An aspartate, its negative charge set beside a largely nonpolar surface, marks this binding site. The target is a bacterial RND efflux pump membrane fusion protein containing a barrel-sandwich domain, and the binder is a helical minibinder of 82 residues. All structures and binding effects here are computed, not measured, and may be mistaken.

Target sequence: MRNSALLLFVTLLLSSAQSFGQREGAQNATAVIVAPVVSGEFADQVEALGTTRANESVVITADRSEKVMAIHFDDGQAVKKGDLLLTLDKRQEEAQLRASQAVTDETRNSYNRAQGLSGTSALPRATLQERAAQLAQAQAVTDSLQASLTSYEITAPFDGILGLRQVSVGTLVQPGDQITTIDDLSQIKIDFDVPSVFLATLKPGLPIRGTIEAFGDRQFEGVVTTVNSRIDPITRTVIVRAIIPNPDNILKPGLLMSITLYKNPRQTLLVPEEALIKRADRNYVYVIEQDQGQTIARQRSIELGARKPGIIEVLSGLEEGDKVVVQGIIKLRDGMPVSIRAEQTGNESLEDLLTQKPTTGGQ

Starting binder: MERRIEIIIELLREYGDEEFVREVREILYRIRGKSPRAIYALYRIFERYKKDSESMSEGDRKAYEAFLIRQLRRVLEYLDSQ

This is the structural model for those sequences.
């Protein structure tokens, strides 16, 4: 009896020690995976539609009523600024210029002869002044005729691609008659509407990305250059202009583009989307807290901001370094004891996290 | 395509007034079958509206709704020009 009672007591104590060890293990509390609340970079997105436009687009017209004497371009030709496109009949004006140049040359020779004699008693000062005045007048006439001739030569106003030719040699043109078009496609302008509620955050330099049906999933990157100062009172929108580089002339004017504008870049509190609990119009997370030496999940109300895939912005209700539950939420209630199975620190897969050593929620 | 149109209408039923939803539906049915990518772009714009409107005042929401109608009309104008 005495020896049997001592063995029974020792066995009971050993069984209790094993039970206490198992009781204090992570297996007695609900296992969860947590993530830290971190400060990170975020930008709001605005999505809109716009139509592509040439950087520059001009109808090239005649400036004078004259016959077309020569055409120096083909349909669809690439040209540089200043390239000669069209010559109007300038034969009379060229003859006038040649006559004027001959008069200028004669008056220059007369002035040069007089100037060579000016240091001698053979030439009155008034005669030198008269010859200088005659030369100046003749030069002014020559300069005027030369300036007039520029309107008989039609040139490209910028680098670009010509349209279809609308005139032929021998056509009598009038001021405003169309000769061709020129488009600068080196850059594409895109005008799009943004809701006026976002006006305070719109400025030049904001990045955009665009897609066009004809190019599938290809993305075109651009930059906002102008935010129009006028709000359309009917649509309550602001027109924003962006520029998209077009080095291969792949983009054409008149295409419908789907645009994403990135605005209001900021540092903010970020949590994984998996942590979010929505109940009606309210948002909650479970935050890890220490309560009398025990790790618990506390339900905490939060205010959401913007979202991107897998991540949400938290405007209020959390602090940097708080730990929120991302897995095991379904089993939880406010104040429930938990055991931290793993901590998500980045783009770790669930599989990677489940192979980590368990961590206790005291941390 | 028609599945995305119904999703857009369903997104609006909870938040827009009856007149706004009716105008959106009418325009969407005019553009259906013409451009799957335009419908997808509109779907993304309307999905963004739902998320943004949850935190907006009624005045700001009405301004956003006017913007949404303009996006729909821009698609119509583009398709009519083709």
């Amino acid at each position: 009896m005495r020896n049997s009672a001592l063995l029974l007591f020792v066995t009971l104590l050993l069984s209790s020690a094993q039970s206490f060890g198992q009781r204090e293990g992570a297996q007695n509390a609900t296992a969860v995976i947590v993530a830290p609340v971190v400060s990170g970079e975020f930008a709001d997105q605005v999505e809109a539609l716009g139509t592509t436009r040439a950087n520059e687009s001009v109808v090239i017209t005649a400036d004078r009523s004259e016959k077309v004497m020569a055409i120096h371009f083909d349909d669809g030709q690439a040209v540089k600024k200043g390239d000669l496109l069209l010559t109007l009949d300038k034969r009379q004006e060229e003859a006038q210029l040649r006559a004027s140049q001959a008069v200028t040359d004669e008056t220059r020779n007369s002035y040069n002869r007089a100037q060579g004699l000016s240091g001698t008693s053979a030439l009155p000062r008034a005669t030198l002044q008269e010859r200088a005045a005659q030369l100046a007048q003749a030069q002014a006439v020559t300069d005027s005729l030369q300036a007039s001739l520029t309107s008989y030569e039609i040139t490209a106003p910028f680098d670009g691609i010509l349209g279809l030719r609308q005139v032929s040699v021998g056509t009598l043109v009038q001021p405003g008659d169309q000769i061709t078009t020129i488009d600068d496609l080196s850059q594409i302008k895109i005008d799009f509407d943004v809701p006026s509620v976002f006006l305070a955050t719109l400025k030049p330099g904001l990045p955009i990305r665009g897609t066009i049906e004809a190019f599938g999933d290809r993305q075109f990157e651009g930059v906002v250059t102008t935010v129009n100062s006028r709000i359309d009172p009917i649509t309550r929108t602001v027109i924003v202009r962006a520029i998209i580089p077009n080095p291969d002339n792949i983009l054409k004017p008149g295409l419908l583009m789907s645009i994403t504008l990135y605005k209001n870049p900021r540092q903010t509190l970020l949590v994984p989307e998996e942590a979010l609990i929505k109940r009606a119009d309210r948002n909650y997370v479970y935050v890890i807290e220490q309560d009398q030496g025990q790790t618990i999940a506390r339900q905490r109300s939060i205010e959401l901001g913007a979202r991107k895939p897998g991540i949400i912005e938290v405007l209020s209700g959390l602090e940097e370094g708080d730990k929120v539950v991302v897995q095991g939420i379904i089993k939880l209630r406010d104040g429930m004891p938990v055991s931290i199975r793993a901590e998500q620190t980045g783009n770790e897969s669930l599989e990677d996290l489940l192979t980590q050593k368990p961590t206790t929620g005291g941390q | 395509m028609e599945r995305r149109i119904e999703i857009i209408i369903e997104l609006l039923r909870e938040y827009g007034d009856e007149e706004f939803v009716r105008e959106v539906r009418e325009i969407l049915y005019r553009i259906r079958g013409k451009s799957p990518r335009a419908i997808y772009a509109l779907y993304r714009i309307f999905e963004r509206y739902k998320k943004d409107s949850e935190s907006m005042s009624e005045g700001d929401r009405k301004a956003y709704e006017a913007f949404l109608i303009r996006q729909l009309r821009r698609v119509l104008e583009y398709l009519d020009s083709q």

The aspartate is the target's Asp193, which lies on a strand. The binder faces the site with its third and fourth helices. Every replacement is made in the binder, and each step is built on and compared with the running best, initially the starting design.

## Step 1

Arg37 to Lys, Tyr49 to Gln and Lys50 to Ser alter helix 3. Arg37 rests against target Glu213 and Gly216, while the other two have no lasting contact. The variant ranks far lower and is dropped.

Lys37 keeps only Glu213, Gln49 grazes target Phe198, and Ser50 remains free. The binder shifts, with its Phe67 leaving target Val194 and its Arg74 leaving target Gly50. This loosening may explain the loss.

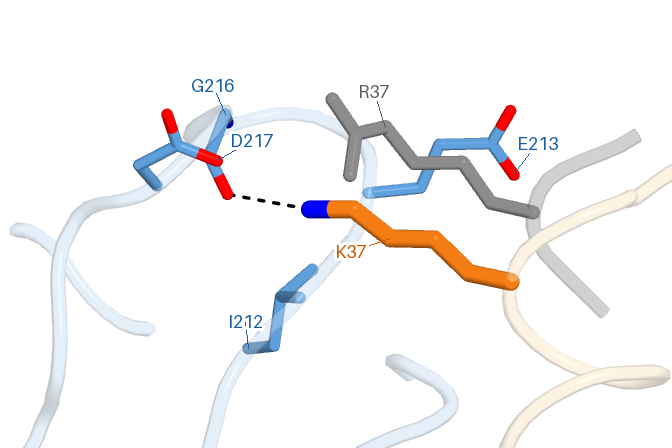
Arg37 to Lys near target Glu213 and Gly216, with the old side chain gray, the new one orange and target residues blue. In every panel, a dashed line is a polar contact in that particular model; the text counts only contacts that most of the models share.

## Step 2

Tyr49 to Gln is paired with Glu54 to Asp. The tyrosine has no stable partner, and the glutamate just brushes target Lys278. The pair is expected to reduce affinity and is not kept.

Gln49 hydrogen-bonds to the backbone of target Glu47, and binder Arg48 now packs against that residue too. However, Asp54 reaches nothing and binder Phe67 again loses target Val194. The added contacts apparently do not make up for what is lost.

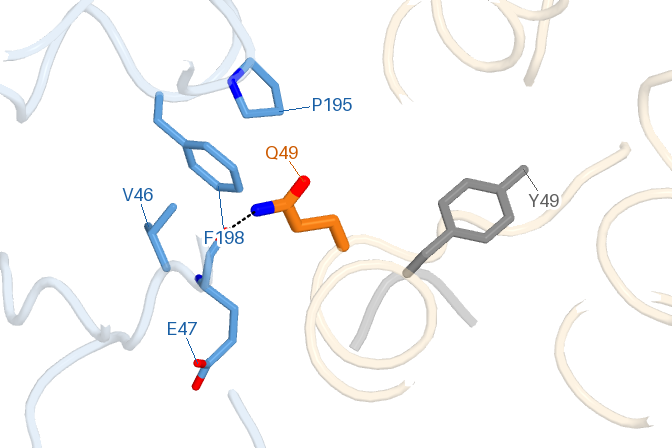
Tyr49 to Gln beside target Val46, Glu47, Pro195 and Phe198.

## Step 3

Tyr49 to Gln now accompanies Arg74 to Lys. Unlike the unengaged tyrosine, Arg74 on helix 4 forms a salt bridge with target Asp193, hydrogen-bonds to the backbone of target Leu49, and lies against Leu49, Gly50 and Leu256. The calculation strongly disfavors the variant.

No reliable binding arrangement emerges. Lysine keeps the charge but lacks the broad guanidinium group that can serve a carboxylate and a backbone carbonyl together, a plausible though unisolated cause.

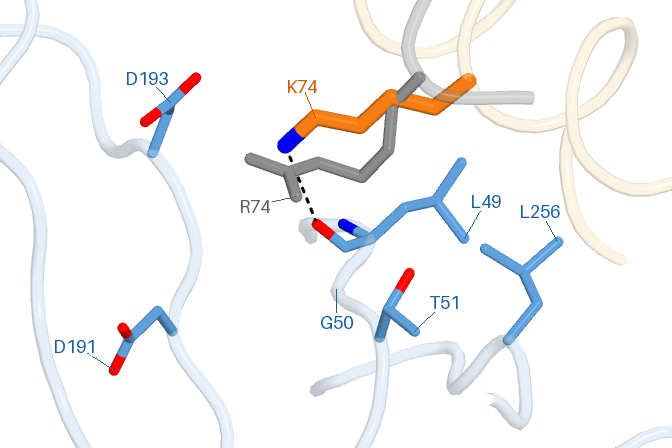
Arg74 to Lys among target Leu49, Gly50, Asp193 and Leu256.

## Step 4

The replacements are Arg48 to Lys, Ala63 to Leu and Tyr64 to Lys. On the target, Arg48 hydrogen-bonds to Gln45, Ala63 touches Arg236, and Tyr64 covers Pro195 and Phe198. The set is predicted to destabilize the complex severely.

The binder's placement becomes uncertain. Trading an aromatic ring for a charge over a nonpolar patch is probably costly, though the other replacements may contribute.

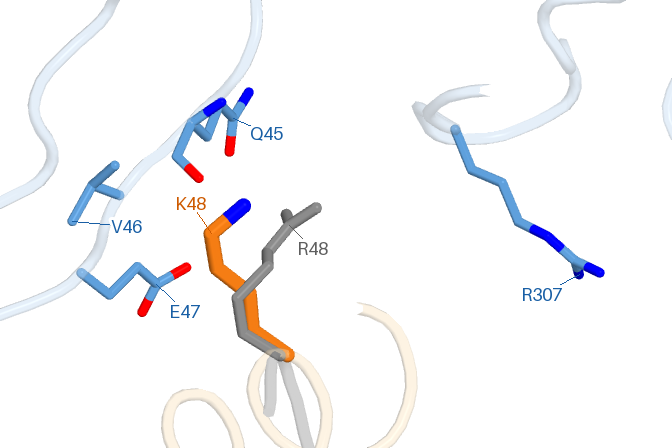
Arg48 to Lys near target Gln45, Glu47 and Arg307, with the variant laid onto the earlier design's pose.

## Step 5

Arg44 to Tyr and Arg48 to Asn change adjacent turns of helix 3. Arg44 forms a salt bridge with target Glu47, and Arg48 bonds to target Gln45. A large reduction in affinity is expected.

The model cannot dock this variant with confidence. Both positive charges beside an acidic stretch of strand are gone, and asparagine is probably too short to stand in for arginine.

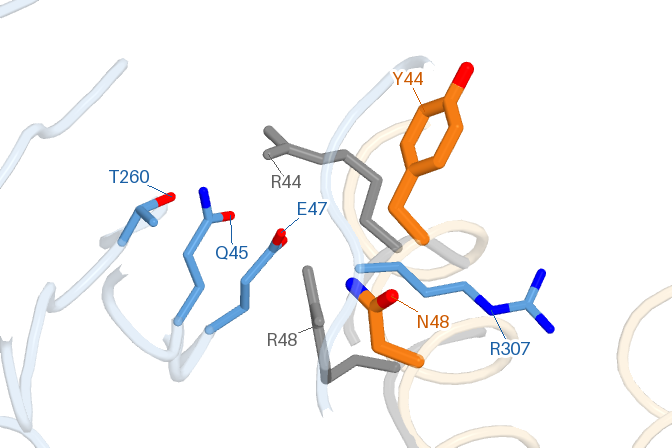
Arg44 to Tyr and Arg48 to Asn near target Gln45, Glu47 and Thr260, with the variant laid onto the earlier design's pose.

## Step 6

Arg37 to Asn comes with Gln71 to Trp. Arg37 contacts target Glu213 and Gly216, and Gln71 hydrogen-bonds to the backbone of target Leu49. The design falls far below the running best.

Its position on the target is unresolved. Tryptophan may be unable to reproduce the amide's bond to the strand, and Asn37 offers no charge to Glu213.

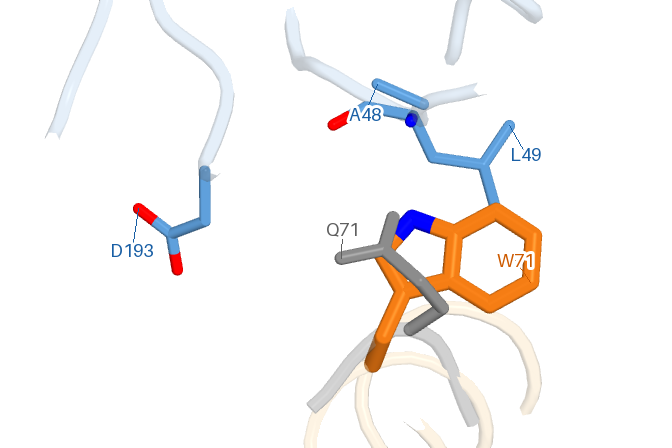
Gln71 to Trp beside target Ala48, Leu49 and Asp193.

## Step 7

This step combines Ala38 to Gly, Arg48 to Ile and Ala66 to Ser. The original residues respectively skim target Leu256, bond to target Gln45 and pack against target Thr235. The combination is heavily disfavored by the calculation.

No dependable complex is obtained. An isoleucine side chain cannot hydrogen-bond, and glycine tends to weaken a helix, so several causes are possible.

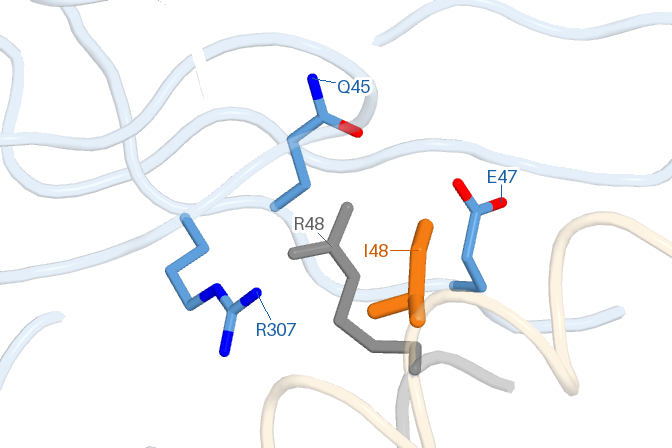
Arg48 to Ile near target Gln45, Glu47 and Arg307.

## Step 8

Leu42 to Ile, Tyr64 to Phe and Arg74 to Asp are made together. Leu42 touches target Leu49, Tyr64 lies on target Pro195 and Phe198, and Arg74 links target Asp193 to the Leu49 backbone. Marked destabilization of the complex is predicted.

The binding mode is left undefined. The first two replacements are conservative, so suspicion falls on Asp74, which would set a negative charge opposite Asp193.

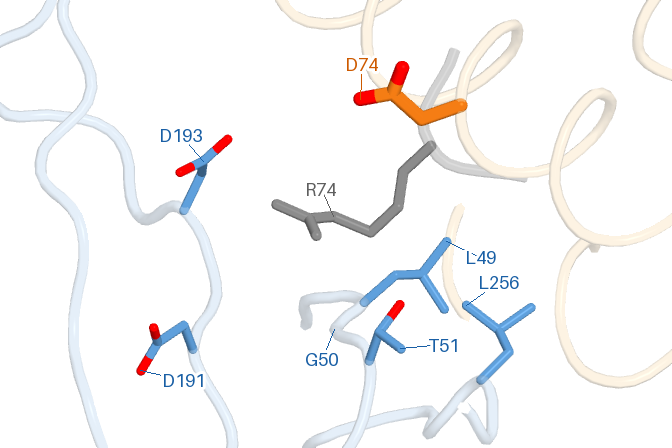
Arg74 to Asp among target Leu49, Gly50, Asp193 and Leu256.

## Step 9

The replacements are Ser35 to Glu, Ile45 to Val and Asp52 to Ile. On the target, Ser35 hydrogen-bonds to Glu213, Ile45 packs along Glu47, Ala48 and Leu49, and Asp52 hardly reaches Phe198. The variant ranks much lower.

No credible pose is found. Glu35 could repel Glu213, and the smaller valine may cover the strand less well.

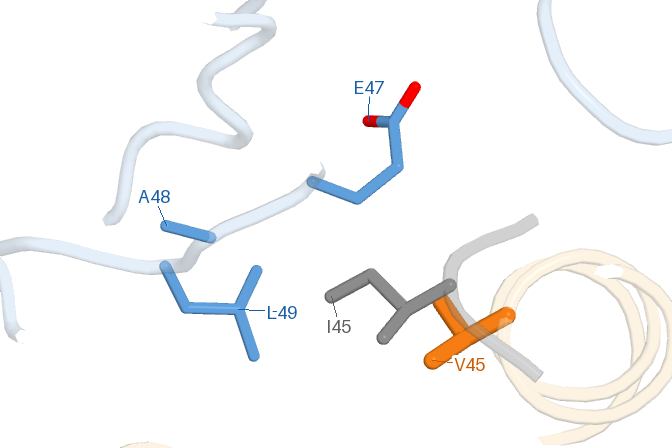
Ile45 to Val against target Glu47, Ala48 and Leu49.

## Step 10

Pro36 to Ser joins Arg48 to Glu and Gln71 to Ala. Pro36 lightly touches target Glu213, while Arg48 and Gln71 hydrogen-bond to target Gln45 and the Leu49 backbone, respectively. These replacements are expected to reduce affinity sharply.

The docking is again unreliable. Alanine cannot make the side-chain bond of Gln71, and Glu48 brings a like charge toward target Glu47.

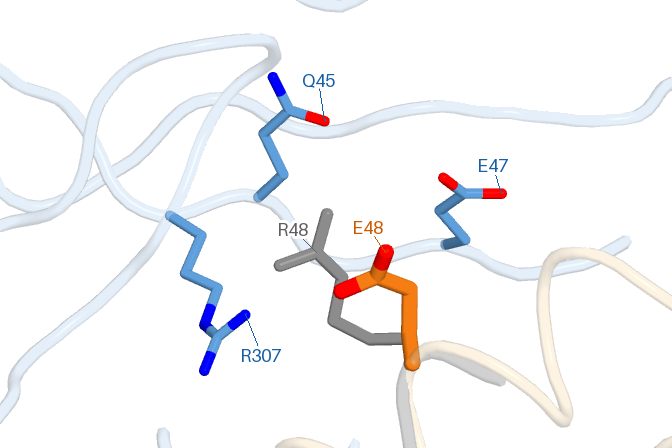
Arg48 to Glu near target Gln45, Glu47 and Arg307, with the variant laid onto the earlier design's pose.

## Step 11

Met56 to Leu changes a loop residue that grazes target Val197 and Phe198. Val75 to Thr changes a helix 4 residue that grazes target Leu49 and Leu256. The calculation disfavors the pair by a wide margin.

The model settles on no trustworthy arrangement. Such faint original contacts do not explain so large a loss.

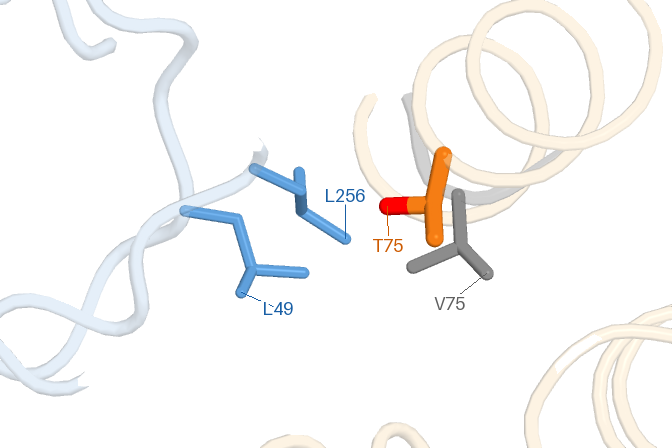
Val75 to Thr near target Leu49 and Leu256.

## Step 12

Arg44 to Lys is combined with Phe67 to Leu. Arg44 pairs with target Glu47, and Phe67 sits among target Ala48, Asp193, Val194, Pro195 and Thr237. The complex is predicted to be greatly destabilized.

The variant cannot be placed with any certainty. Leucine probably underfills the space taken by the ring, although Lys44 may share responsibility.

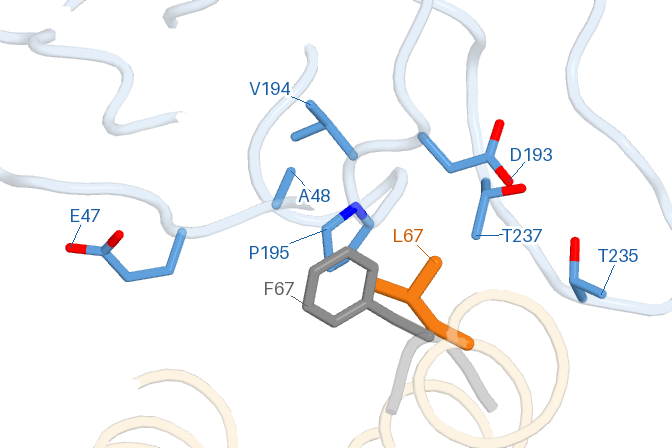
Phe67 to Leu among target Ala48, Asp193, Val194, Pro195 and Thr237.

## Step 13

Arg4 to Glu accompanies Ala63 to Ile. Arg4, on helix 1, has no persistent target contact, and Ala63 touches target Arg236. The pair is expected to enhance affinity, and it becomes the running best.

Glu4 stays off the interface, while Ile63 keeps Arg236 and also reaches target Val197. Added nonpolar packing is the likelier cause, though neither replacement is tested alone. Leucine at this position belonged to a disfavored set in step 4, but that set also removed binder Arg48 and Tyr64.

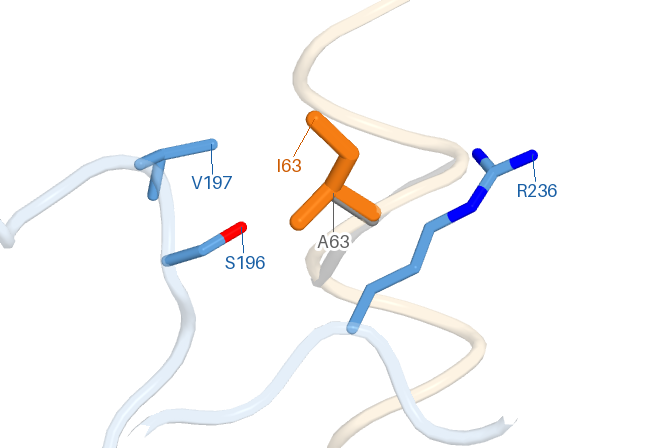
Ala63 to Ile near target Ser196, Val197 and Arg236.

## Step 14

Lys50 to Ser, Lys51 to Ile and Ala66 to Leu are introduced together. Neither lysine engages the target steadily, and Ala66 touches target Thr235. The variant ranks higher, and all three replacements are carried forward.

Ile51 packs against target Arg307, and Leu66 spans target Thr235 and Arg236. Ser50, also present in the disfavored step 1, contacts nothing. Binder Arg37 and Glu54 gain salt bridges to target Glu213 and Arg307, respectively, and binder Arg48 packs against target Gln45. Binder Leu42 loses target Leu49, and binder Arg74 loses target Gly50. Broader packing and less positive charge near Arg307 may both help.

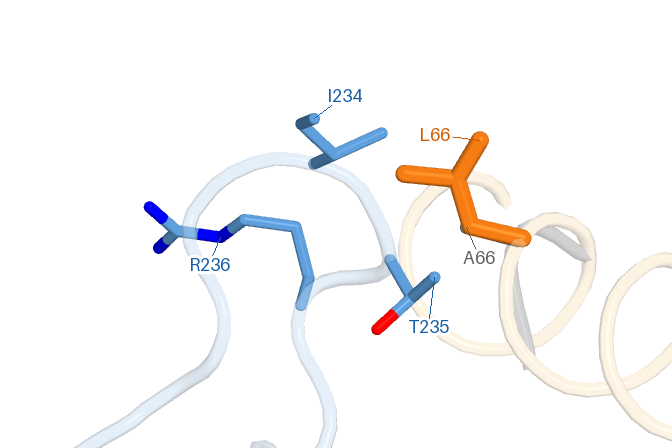
Ala66 to Leu beside target Ile234, Thr235 and Arg236.

## Step 15

The replacements are Ile45 to Met, Tyr49 to Gln and Arg70 to Lys. Ile45 lies along target Glu47, Ala48 and Leu49, and Tyr49 has no steady partner. Arg70 forms a salt bridge with target Asp193 and touches target Thr235. The calculation strongly disfavors the set, and the running best stands.

Met45 and Lys70 keep their predecessors' partners, and Gln49 makes only glancing contacts. Binder Arg48 trades packing on target Gln45 for polar bonds to its backbone, Glu47 and Ser258. Meanwhile, binder Arg44 loses its salt bridge to Glu47, and binder Leu66 leaves Thr235. These exchanges do not clearly account for the drop. Every variant carrying Gln49 ranks lower, but none isolates it.

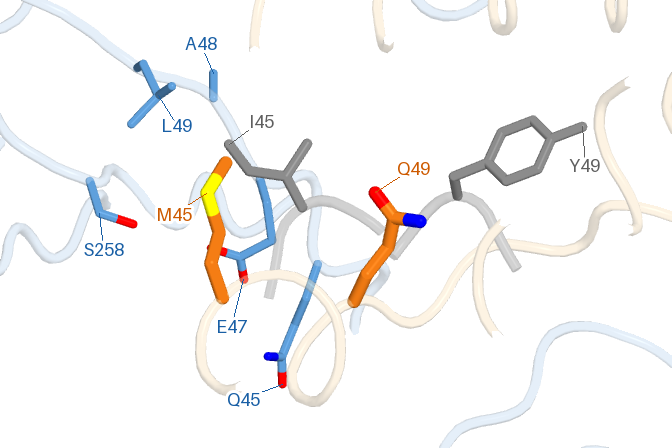
Ile45 to Met and Tyr49 to Gln near target Gln45, Glu47, Ala48 and Leu49, with the old binder laid onto the new pose.

## The resulting design

The best design overall comes from step 14 and carries Arg4 to Glu, Lys50 to Ser, Lys51 to Ile, Ala63 to Ile and Ala66 to Leu. It ranks far above the start, and its interface is modelled with confidence.

Final binder: MEREIEIIIELLREYGDEEFVREVREILYRIRGKSPRAIYALYRIFERYSIDSESMSEGDRKIYELFLIRQLRRVLEYLDSQ

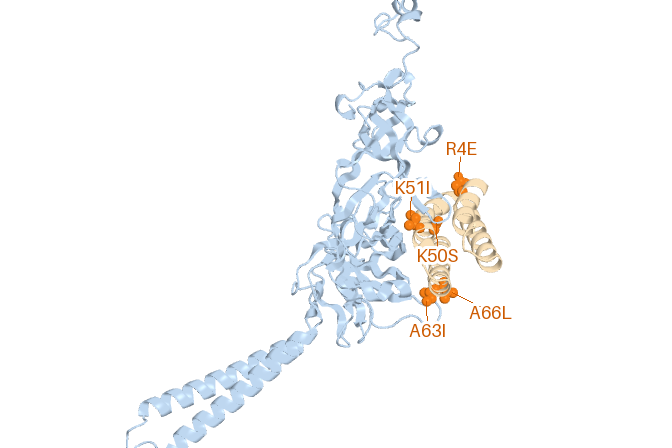
The final complex, with the target pale blue, the binder pale orange and side chains that differ from the start as orange spheres.

## What the target wants

The predictions favor an interface centered on helix 4. Binder Arg70 and Arg74 pair with target Asp193, while Gln71 and Arg74 bond to the target's Leu49 backbone. Aromatic binder residues cover the nearby surface: Phe67 at target Val194 and Pro195, Tyr64 at Pro195 and Phe198, and Tyr78 at Leu255 and Leu256.

On helix 3, the favored design keeps Ile45 against the strand, Arg44 and Arg48 toward target Glu47 and Gln45, and Arg37 toward target Glu213. At the margins, the predictions favor aliphatic bulk at binder positions 51, 63 and 66, against target Arg307, Val197 and the Thr235 loop, with binder Glu54 meeting Arg307.

Because replacements come in groups, the cautions are inferences. The predictions argue against acids facing the target's acids, a smaller residue at binder position 67, losing the amide at 71 or the tyrosine at 49, and treating lysine as a substitute for an interface arginine.